# A nanobody against a sugar acid dehydrogenase

A lysine on a surface loop is the landmark of this site on 2-dehydro-3-deoxy-D-gluconate 5-dehydrogenase from Alphaproteobacteria. Near it lie a strand aspartate and a helix bearing both charged and nonpolar side chains. All structures and binding effects here are computed, and none comes from an experiment.

Target sequence: MTYPAFDLTGKTALVTGGNSGIGLGMAEALARADADICIWGTNEQKNSLASEKLTRHGIKVLALQCDVAVETAVEDAFAKTLDALGQVDAWFCQCRCRRVGQVLR

Starting nanobody: QVQLQESGGGLVQAGGSLRLSCAVSGITISDAAMYWYRQAPGKQRELVAIIYRRGHLEYADSAKGRFTISRDNTKNTVYLQMDNLKPEDTAVYYCNARINREDYWGQGTQVTVSS

Here is the predicted structure of the unmutated complex.
Amino acid sequence: MTYPAFDLTGKTALVTGGNSGIGLGMAEALARADADICIWGTNEQKNSLASEKLTRHGIKVLALQCDVAVETAVEDAFAKTLDALGQVDAWFCQCRCRRVGQVLR
Amino acid sequence: QVQLQESGGGLVQAGGSLRLSCAVSGITISDAAMYWYRQAPGKQRELVAIIYRRGHLEYADSAKGRFTISRDNTKNTVYLQMDNLKPEDTAVYYCNARINREDYWGQGTQVTVSS
Repeated sequence: MTYPAFDLTGKTALVTGGNSGIGLGMAEALARADADICIWGTNEQKNSLASEKLTRHGIKVLALQCDVAVETAVEDAFAKTLDALGQVDAWFCQCRCRRVGQVLR
Repeated sequence: QVQLQESGGGLVQAGGSLRLSCAVSGITISDAAMYWYRQAPGKQRELVAIIYRRGHLEYADSAKGRFTISRDNTKNTVYLQMDNLKPEDTAVYYCNARINREDYWGQGTQVTVSS
């Protein structure tokens, strides 16, 4: 049985630290629900591998290098995310940057 | 009505070059993020290059140093210059525009690189 709230078609989610571990697991869950995904991570090789995994779900994937501890890098990465994907419906952050858990509709 | 039409594909020997074009109507390309994707038989569609609305460029690792995305706003056309082509570059190449949460796709152009 599929939960209706897990259909995220037409939504875009940003996952910081989404290139490995819990972040990638979260990004994959969102991708299985048909959300488009942007991940930010500091390691380009992990970003590339994560992007390949997420793309298997048939959604649009963007992976950006970003150190979230650096304010100007965050501003630049967010501008690129909006420029490329048009919107962010939810932002998931595993670190100290801001509160997470906004519900995607 | 938004339309994207790719052209410039064909058969080329390894080491050769091709220039793909994507003629766009119905939108102004500087208002959209413009993408090139490719898909080889039996494989997932993969990103090749992006030109952001503000003009920044990004490339997949497989394209860096060999491919160049560009646009000509006066012709409303996006280009992909492909140099030093390899057999693994063989694929259908698709142009894509993302604007206001909408994706528009061309029908694709075949690129075949022989060894």

Numbering runs sequentially along each chain, without an antibody scheme. The landmark is the target's K60, which the nanobody's Y35, Y37, N96, R98 and D103 contact at the outset. Substitutions are always in the nanobody, and each mutant is compared with the reference, the best design so far.

## CDR3 and CDR1 around K60 and A84

The first mutant, R to M at position 98, is a poorer predicted binder. In CDR3, R98 forms a salt bridge with the target's D36, rests against K60 and L85, and hydrogen-bonds to the L85 backbone. Methionine can pack but cannot replace these polar contacts, which may be why the mutant has no reliable placement.

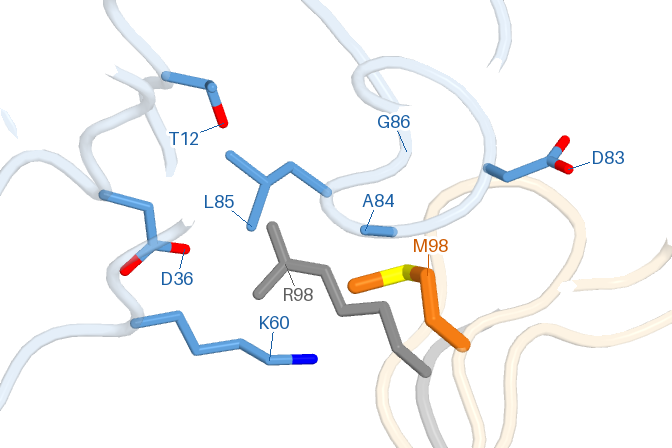
R to M at position 98 near D36, K60 and L85, with the old side chain gray, the new one orange and target residues blue. The close-ups each come from a single predicted structure, whose polar contacts are dashed; a bond that most other predictions lack is treated as absent in the text.

With A to N at position 33, the modelled interaction gets weaker. This CDR1 alanine lies against the target's A84, and the asparagine version cannot be positioned with confidence. A larger, polar group probably fits badly where two small side chains meet.

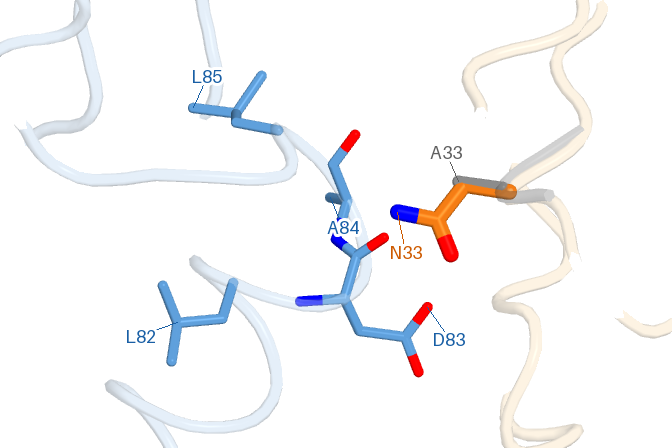
A to N at position 33, overlaid on the earlier pose beside D83, A84 and L85.

D to N at position 103 is disfavored by the calculation. The CDR3 aspartate pairs with the target's K60 but also sits near the like-charged D36. A neutral amide would remove both the attraction and the repulsion. The resulting pose is uncertain, suggesting that the attraction matters more.

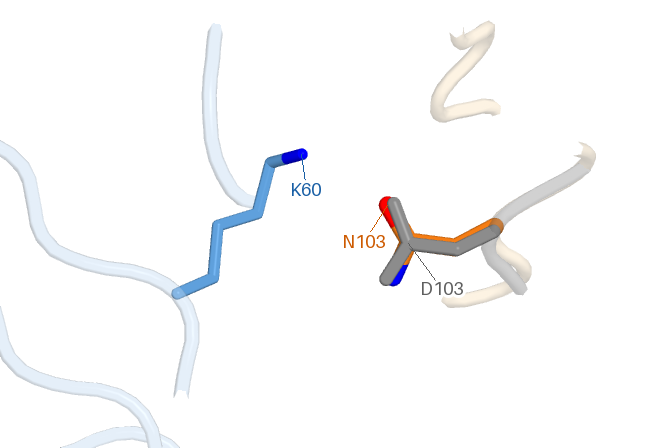
D to N at position 103, overlaid on the earlier pose beside K60.

Combining R to Y at position 98 with R to H at position 101 gives a poorer predicted binder. R101 forms a salt bridge with the target's D89 and hydrogen-bonds to Q87 and the G10 backbone, although it lies near the positive K11. Neither ring reproduces arginine's reach and charge. No dependable pose emerges, and the blame cannot be divided between the substitutions.

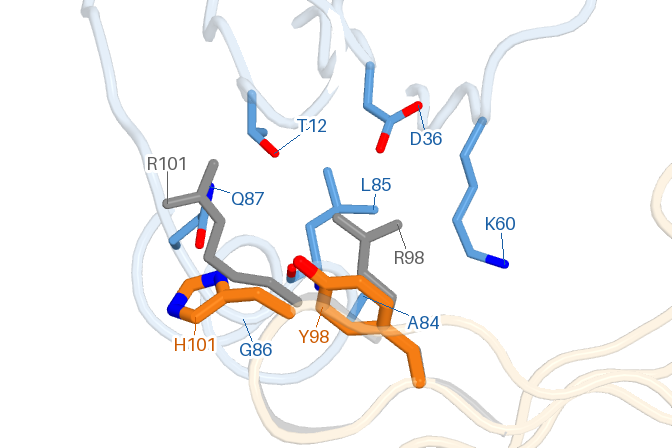
R to Y at position 98 and R to H at position 101, overlaid on the earlier pose near D36, K60, L85 and Q87.

## Charged partners at D83, D36, K60 and K80

The modelled interaction weakens with R to Y at position 53. In CDR2, R53 meets the target's D83 through packing, a salt bridge and a backbone hydrogen bond. Tyrosine leaves the binding geometry unresolved, perhaps because a bulky, rigid ring cannot make a comparable polar contact there.

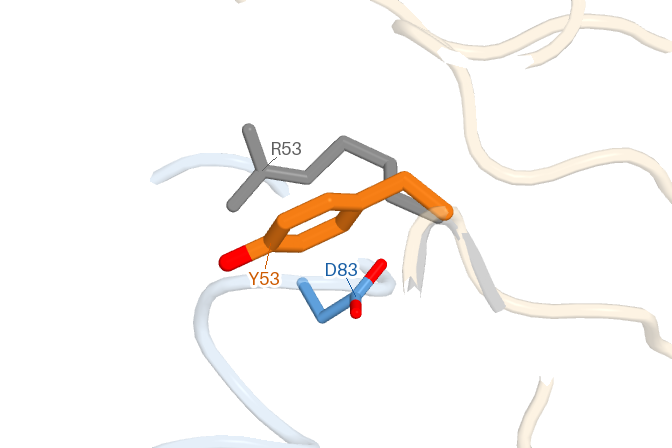
R to Y at position 53, overlaid on the earlier pose beside D83.

The calculation disfavors R to W at position 98. Tryptophan offers a broad surface for the target's K60 and L85, but no charge for D36. The complex is poorly defined, so extra bulk seems no substitute for the salt bridge.

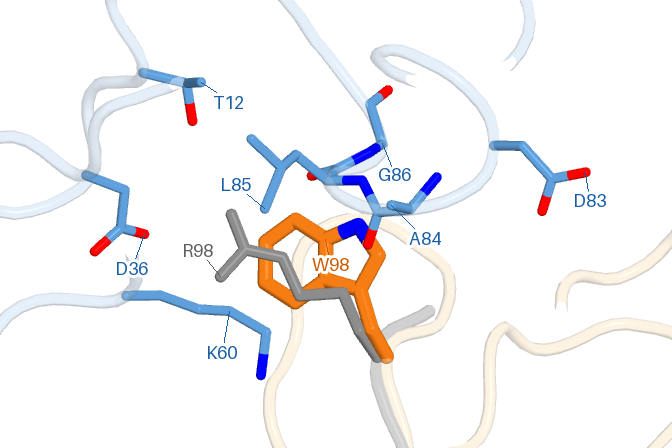
R to W at position 98, overlaid on the earlier pose near D36, K60 and L85.

N to E at position 96 yields a poorer predicted binder. The CDR3 asparagine hydrogen-bonds to the target's K60, and a glutamate could in principle form a salt bridge instead. Yet no convincing pose appears. The longer acid may be misplaced beside a lysine already paired with the nanobody's D103.

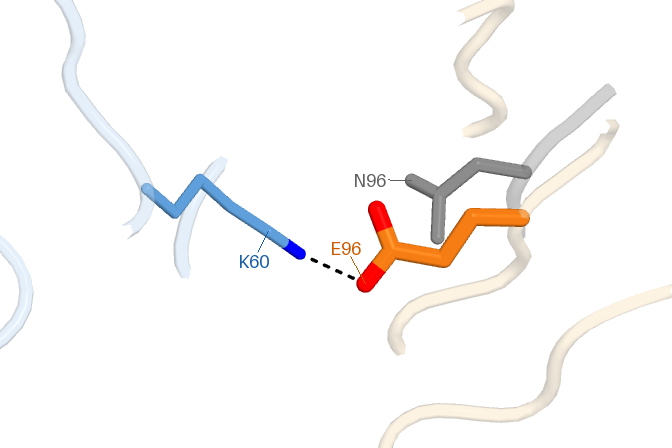
N to E at position 96 beside K60.

With E to D at position 58, the modelled interaction gets stronger. Both acids form a salt bridge with the target's K80, so that contact alone does not explain the gain. Elsewhere, the nanobody's H56 now leans on K80, and its framework K64 pairs with the target's E44. The shorter side chain may let this flank settle closer. This mutant becomes the reference, and D58 carries forward.

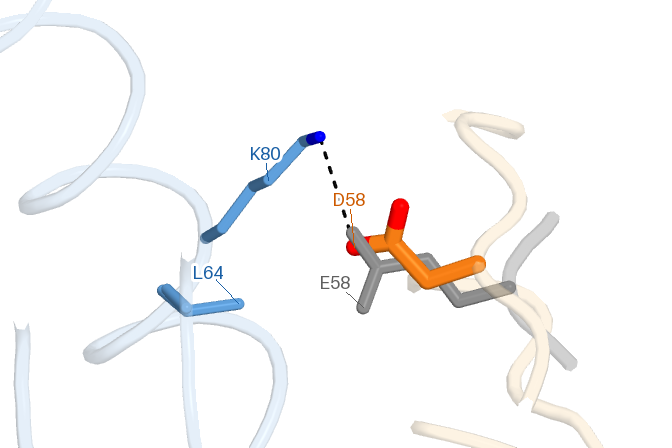
E to D at position 58 near L64 and K80.

## CDR3 and the end of the helix

On the D58 background, R to M at position 98 makes a much poorer predicted binder. The arginine holds the same contacts with the target's D36, K60 and L85 as before, and methionine again gives no trustworthy pose. The new CDR2 contacts evidently do not make it dispensable.

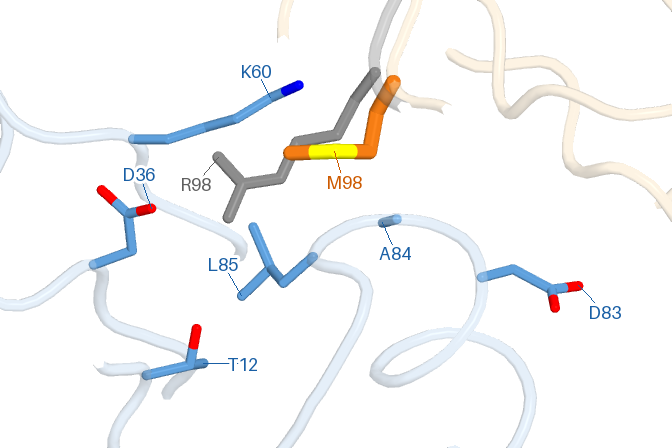
R to M at position 98 near D36, K60 and L85.

A to Y at position 33 is strongly disfavored by the calculation. A large ring replaces the methyl group touching the target's A84, and the nanobody's placement becomes doubtful. As with asparagine, lack of room is a likely cause.

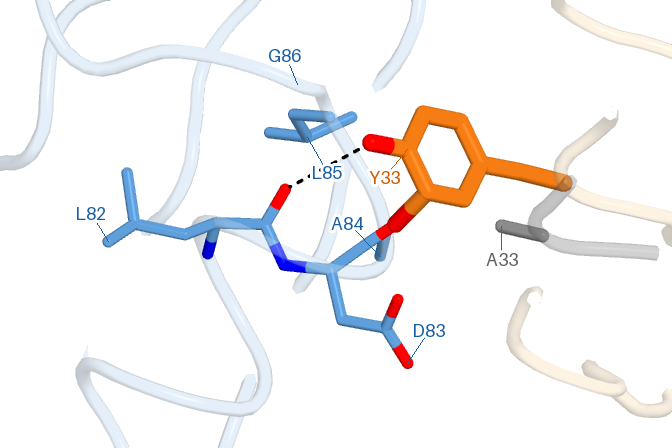
A to Y at position 33 near D83, A84 and L85.

When R to M at position 98 joins R to K at position 101, the modelled interaction gets much weaker. Lysine keeps a charge for the target's D89, but has less hydrogen-bonding capacity for Q87 and G10. The pose is unreliable. Since M98 alone is already very damaging in the calculation, little can be concluded about K101.

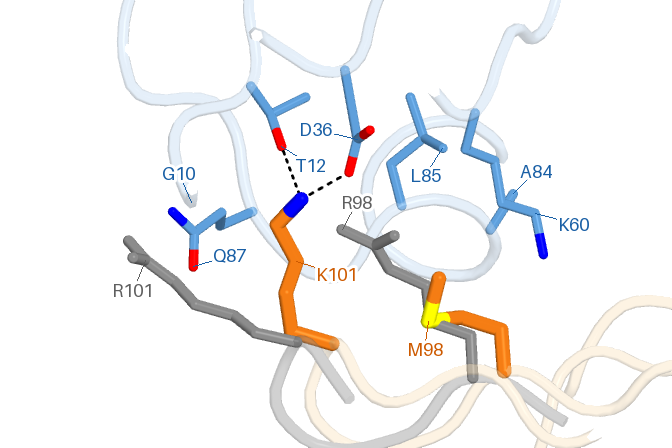
R to M at position 98 and R to K at position 101 near G10, D36, K60, L85 and Q87.

Y to Q at position 52 together with R to Q at position 98 produces a far poorer predicted binder. The ring of Y52 lies across the target's K80, D83 and A84. Glutamine offers less packing surface there, and at position 98 it has no charge for D36. Either loss, or both, could account for the unsettled pose.

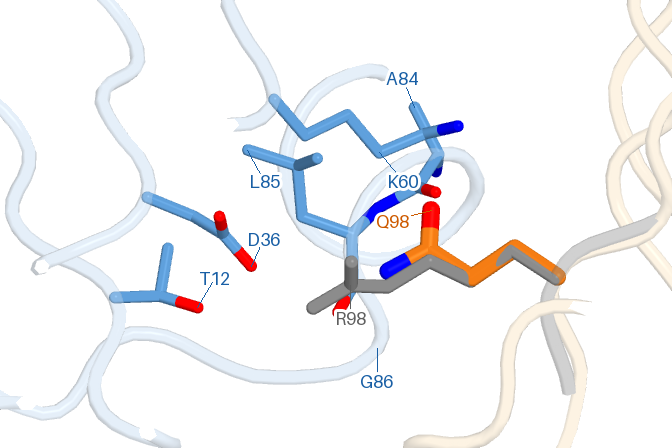
R to Q at position 98, overlaid on the earlier pose near D36, K60 and L85.

The calculation heavily disfavors A to Q at position 33 paired with D to T at position 58. One substitution adds bulk against the target's A84, and the other removes the acid that pairs with K80. No clear binding mode remains, and the two effects cannot be separated.

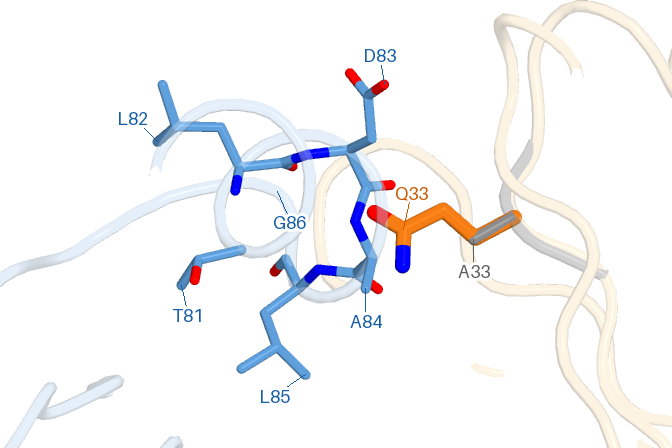
A to Q at position 33, overlaid on the earlier pose near D83, A84 and L85.

D to E at position 103 makes the modelled interaction far weaker. The charge needed for the salt bridge to the target's K60 is retained, yet the complex cannot be placed reliably. Taken with the asparagine mutant, this suggests that both the charge and the short reach of aspartate matter.

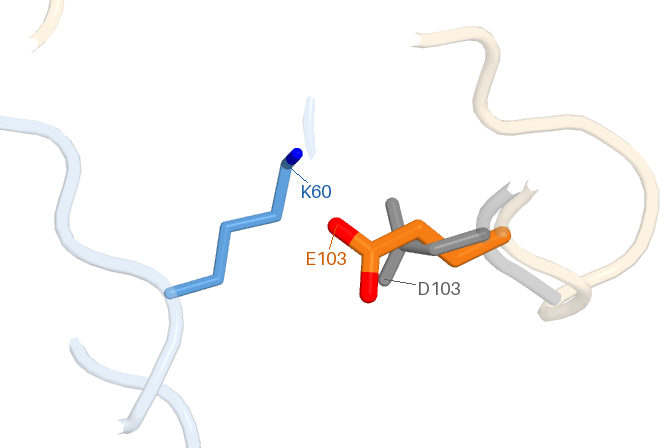
D to E at position 103, overlaid on the earlier pose beside K60.

## The helix face from D76 to A84

R to S at position 53 with H to D at position 56 gives a better predicted binder. Serine trades the salt bridge to the target's D83 for side-chain and backbone hydrogen bonds with it. D56 packs against K80 as histidine did, despite approaching the like-charged D76. The nanobody's A33 gains packing and a backbone hydrogen bond with D83, and Y35 now rests on A84. Meanwhile, Y37 loses its hydrogen bond to K60, R101 loses its bond to G10, and Y52 leaves A84.

A small polar residue at position 53 may allow a closer approach than arginine or tyrosine, but neither substitution is tested alone. Both pass into the new reference.

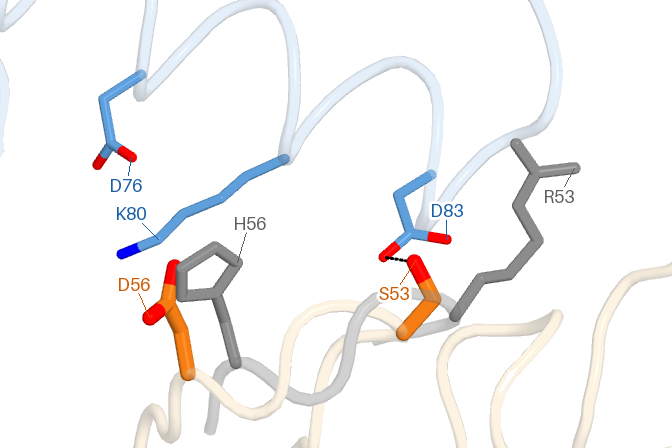
R to S at position 53 and H to D at position 56 near D76, K80 and D83.

Y to M at position 35 is favored by the calculation. The CDR1 tyrosine presses on the target's K60 and A84 and hydrogen-bonds to the A84 backbone, whereas methionine only grazes both residues. The gains lie elsewhere: the nanobody's Y37 packs against K60, Q44 against G58, and I50 against A84, although its D61 loses a hydrogen bond to S48. Removing the ring plausibly lets its neighbours move in. M35 is kept.

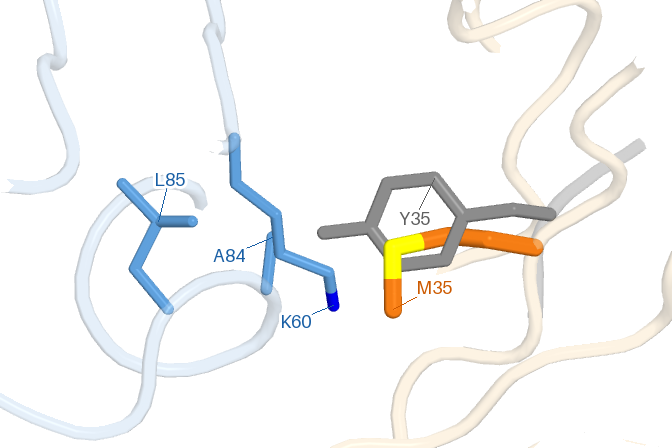
Y to M at position 35 near K60, A84 and L85.

## The whole interface

The best design carries M35, S53, D56 and D58. It is a far better predicted binder than the starting nanobody, and its modelled interface is confident.

Final nanobody: QVQLQESGGGLVQAGGSLRLSCAVSGITISDAAMMWYRQAPGKQRELVAIIYSRGDLDYADSAKGRFTISRDNTKNTVYLQMDNLKPEDTAVYYCNARINREDYWGQGTQVTVSS

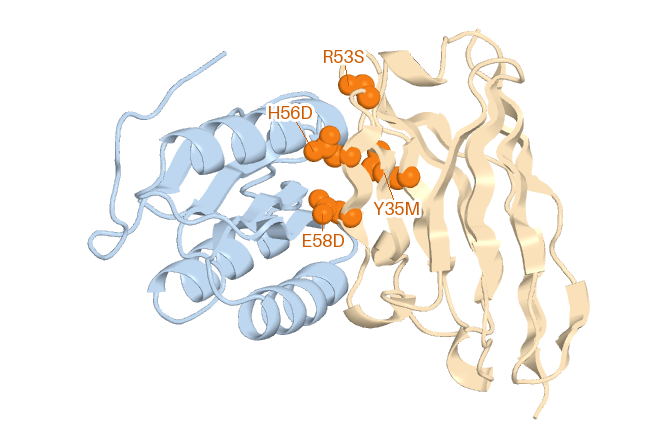
The final complex, with the target pale blue, the nanobody pale orange and side chains that differ from the start as orange spheres.

Around the target's K60, the predictions favor a short acid at nanobody position 103 and a neutral amide at 96, with Y37 and W105 packing against the lysine. They favor arginine at 98, reaching D36 and the L85 backbone. R101 pairs with D89, though its importance is never isolated.

Along the helix, they favor alanine at 33 against D83 and A84, methionine over tyrosine at 35, and aspartate over glutamate at 58 for K80. S53, hydrogen-bonded to D83, is favored in combination with D56. The retained Y52 covers K80 and D83, while the nanobody's R54 and K64 pair with D76 and E44.

The calculations argue against larger side chains at 33, tyrosine at 53, glutamate at 96, uncharged residues at 98, and neutralizing or lengthening the acid at 103. Overall, they favor keeping the CDR3 charge pairs intact and presenting compact side chains to the helix.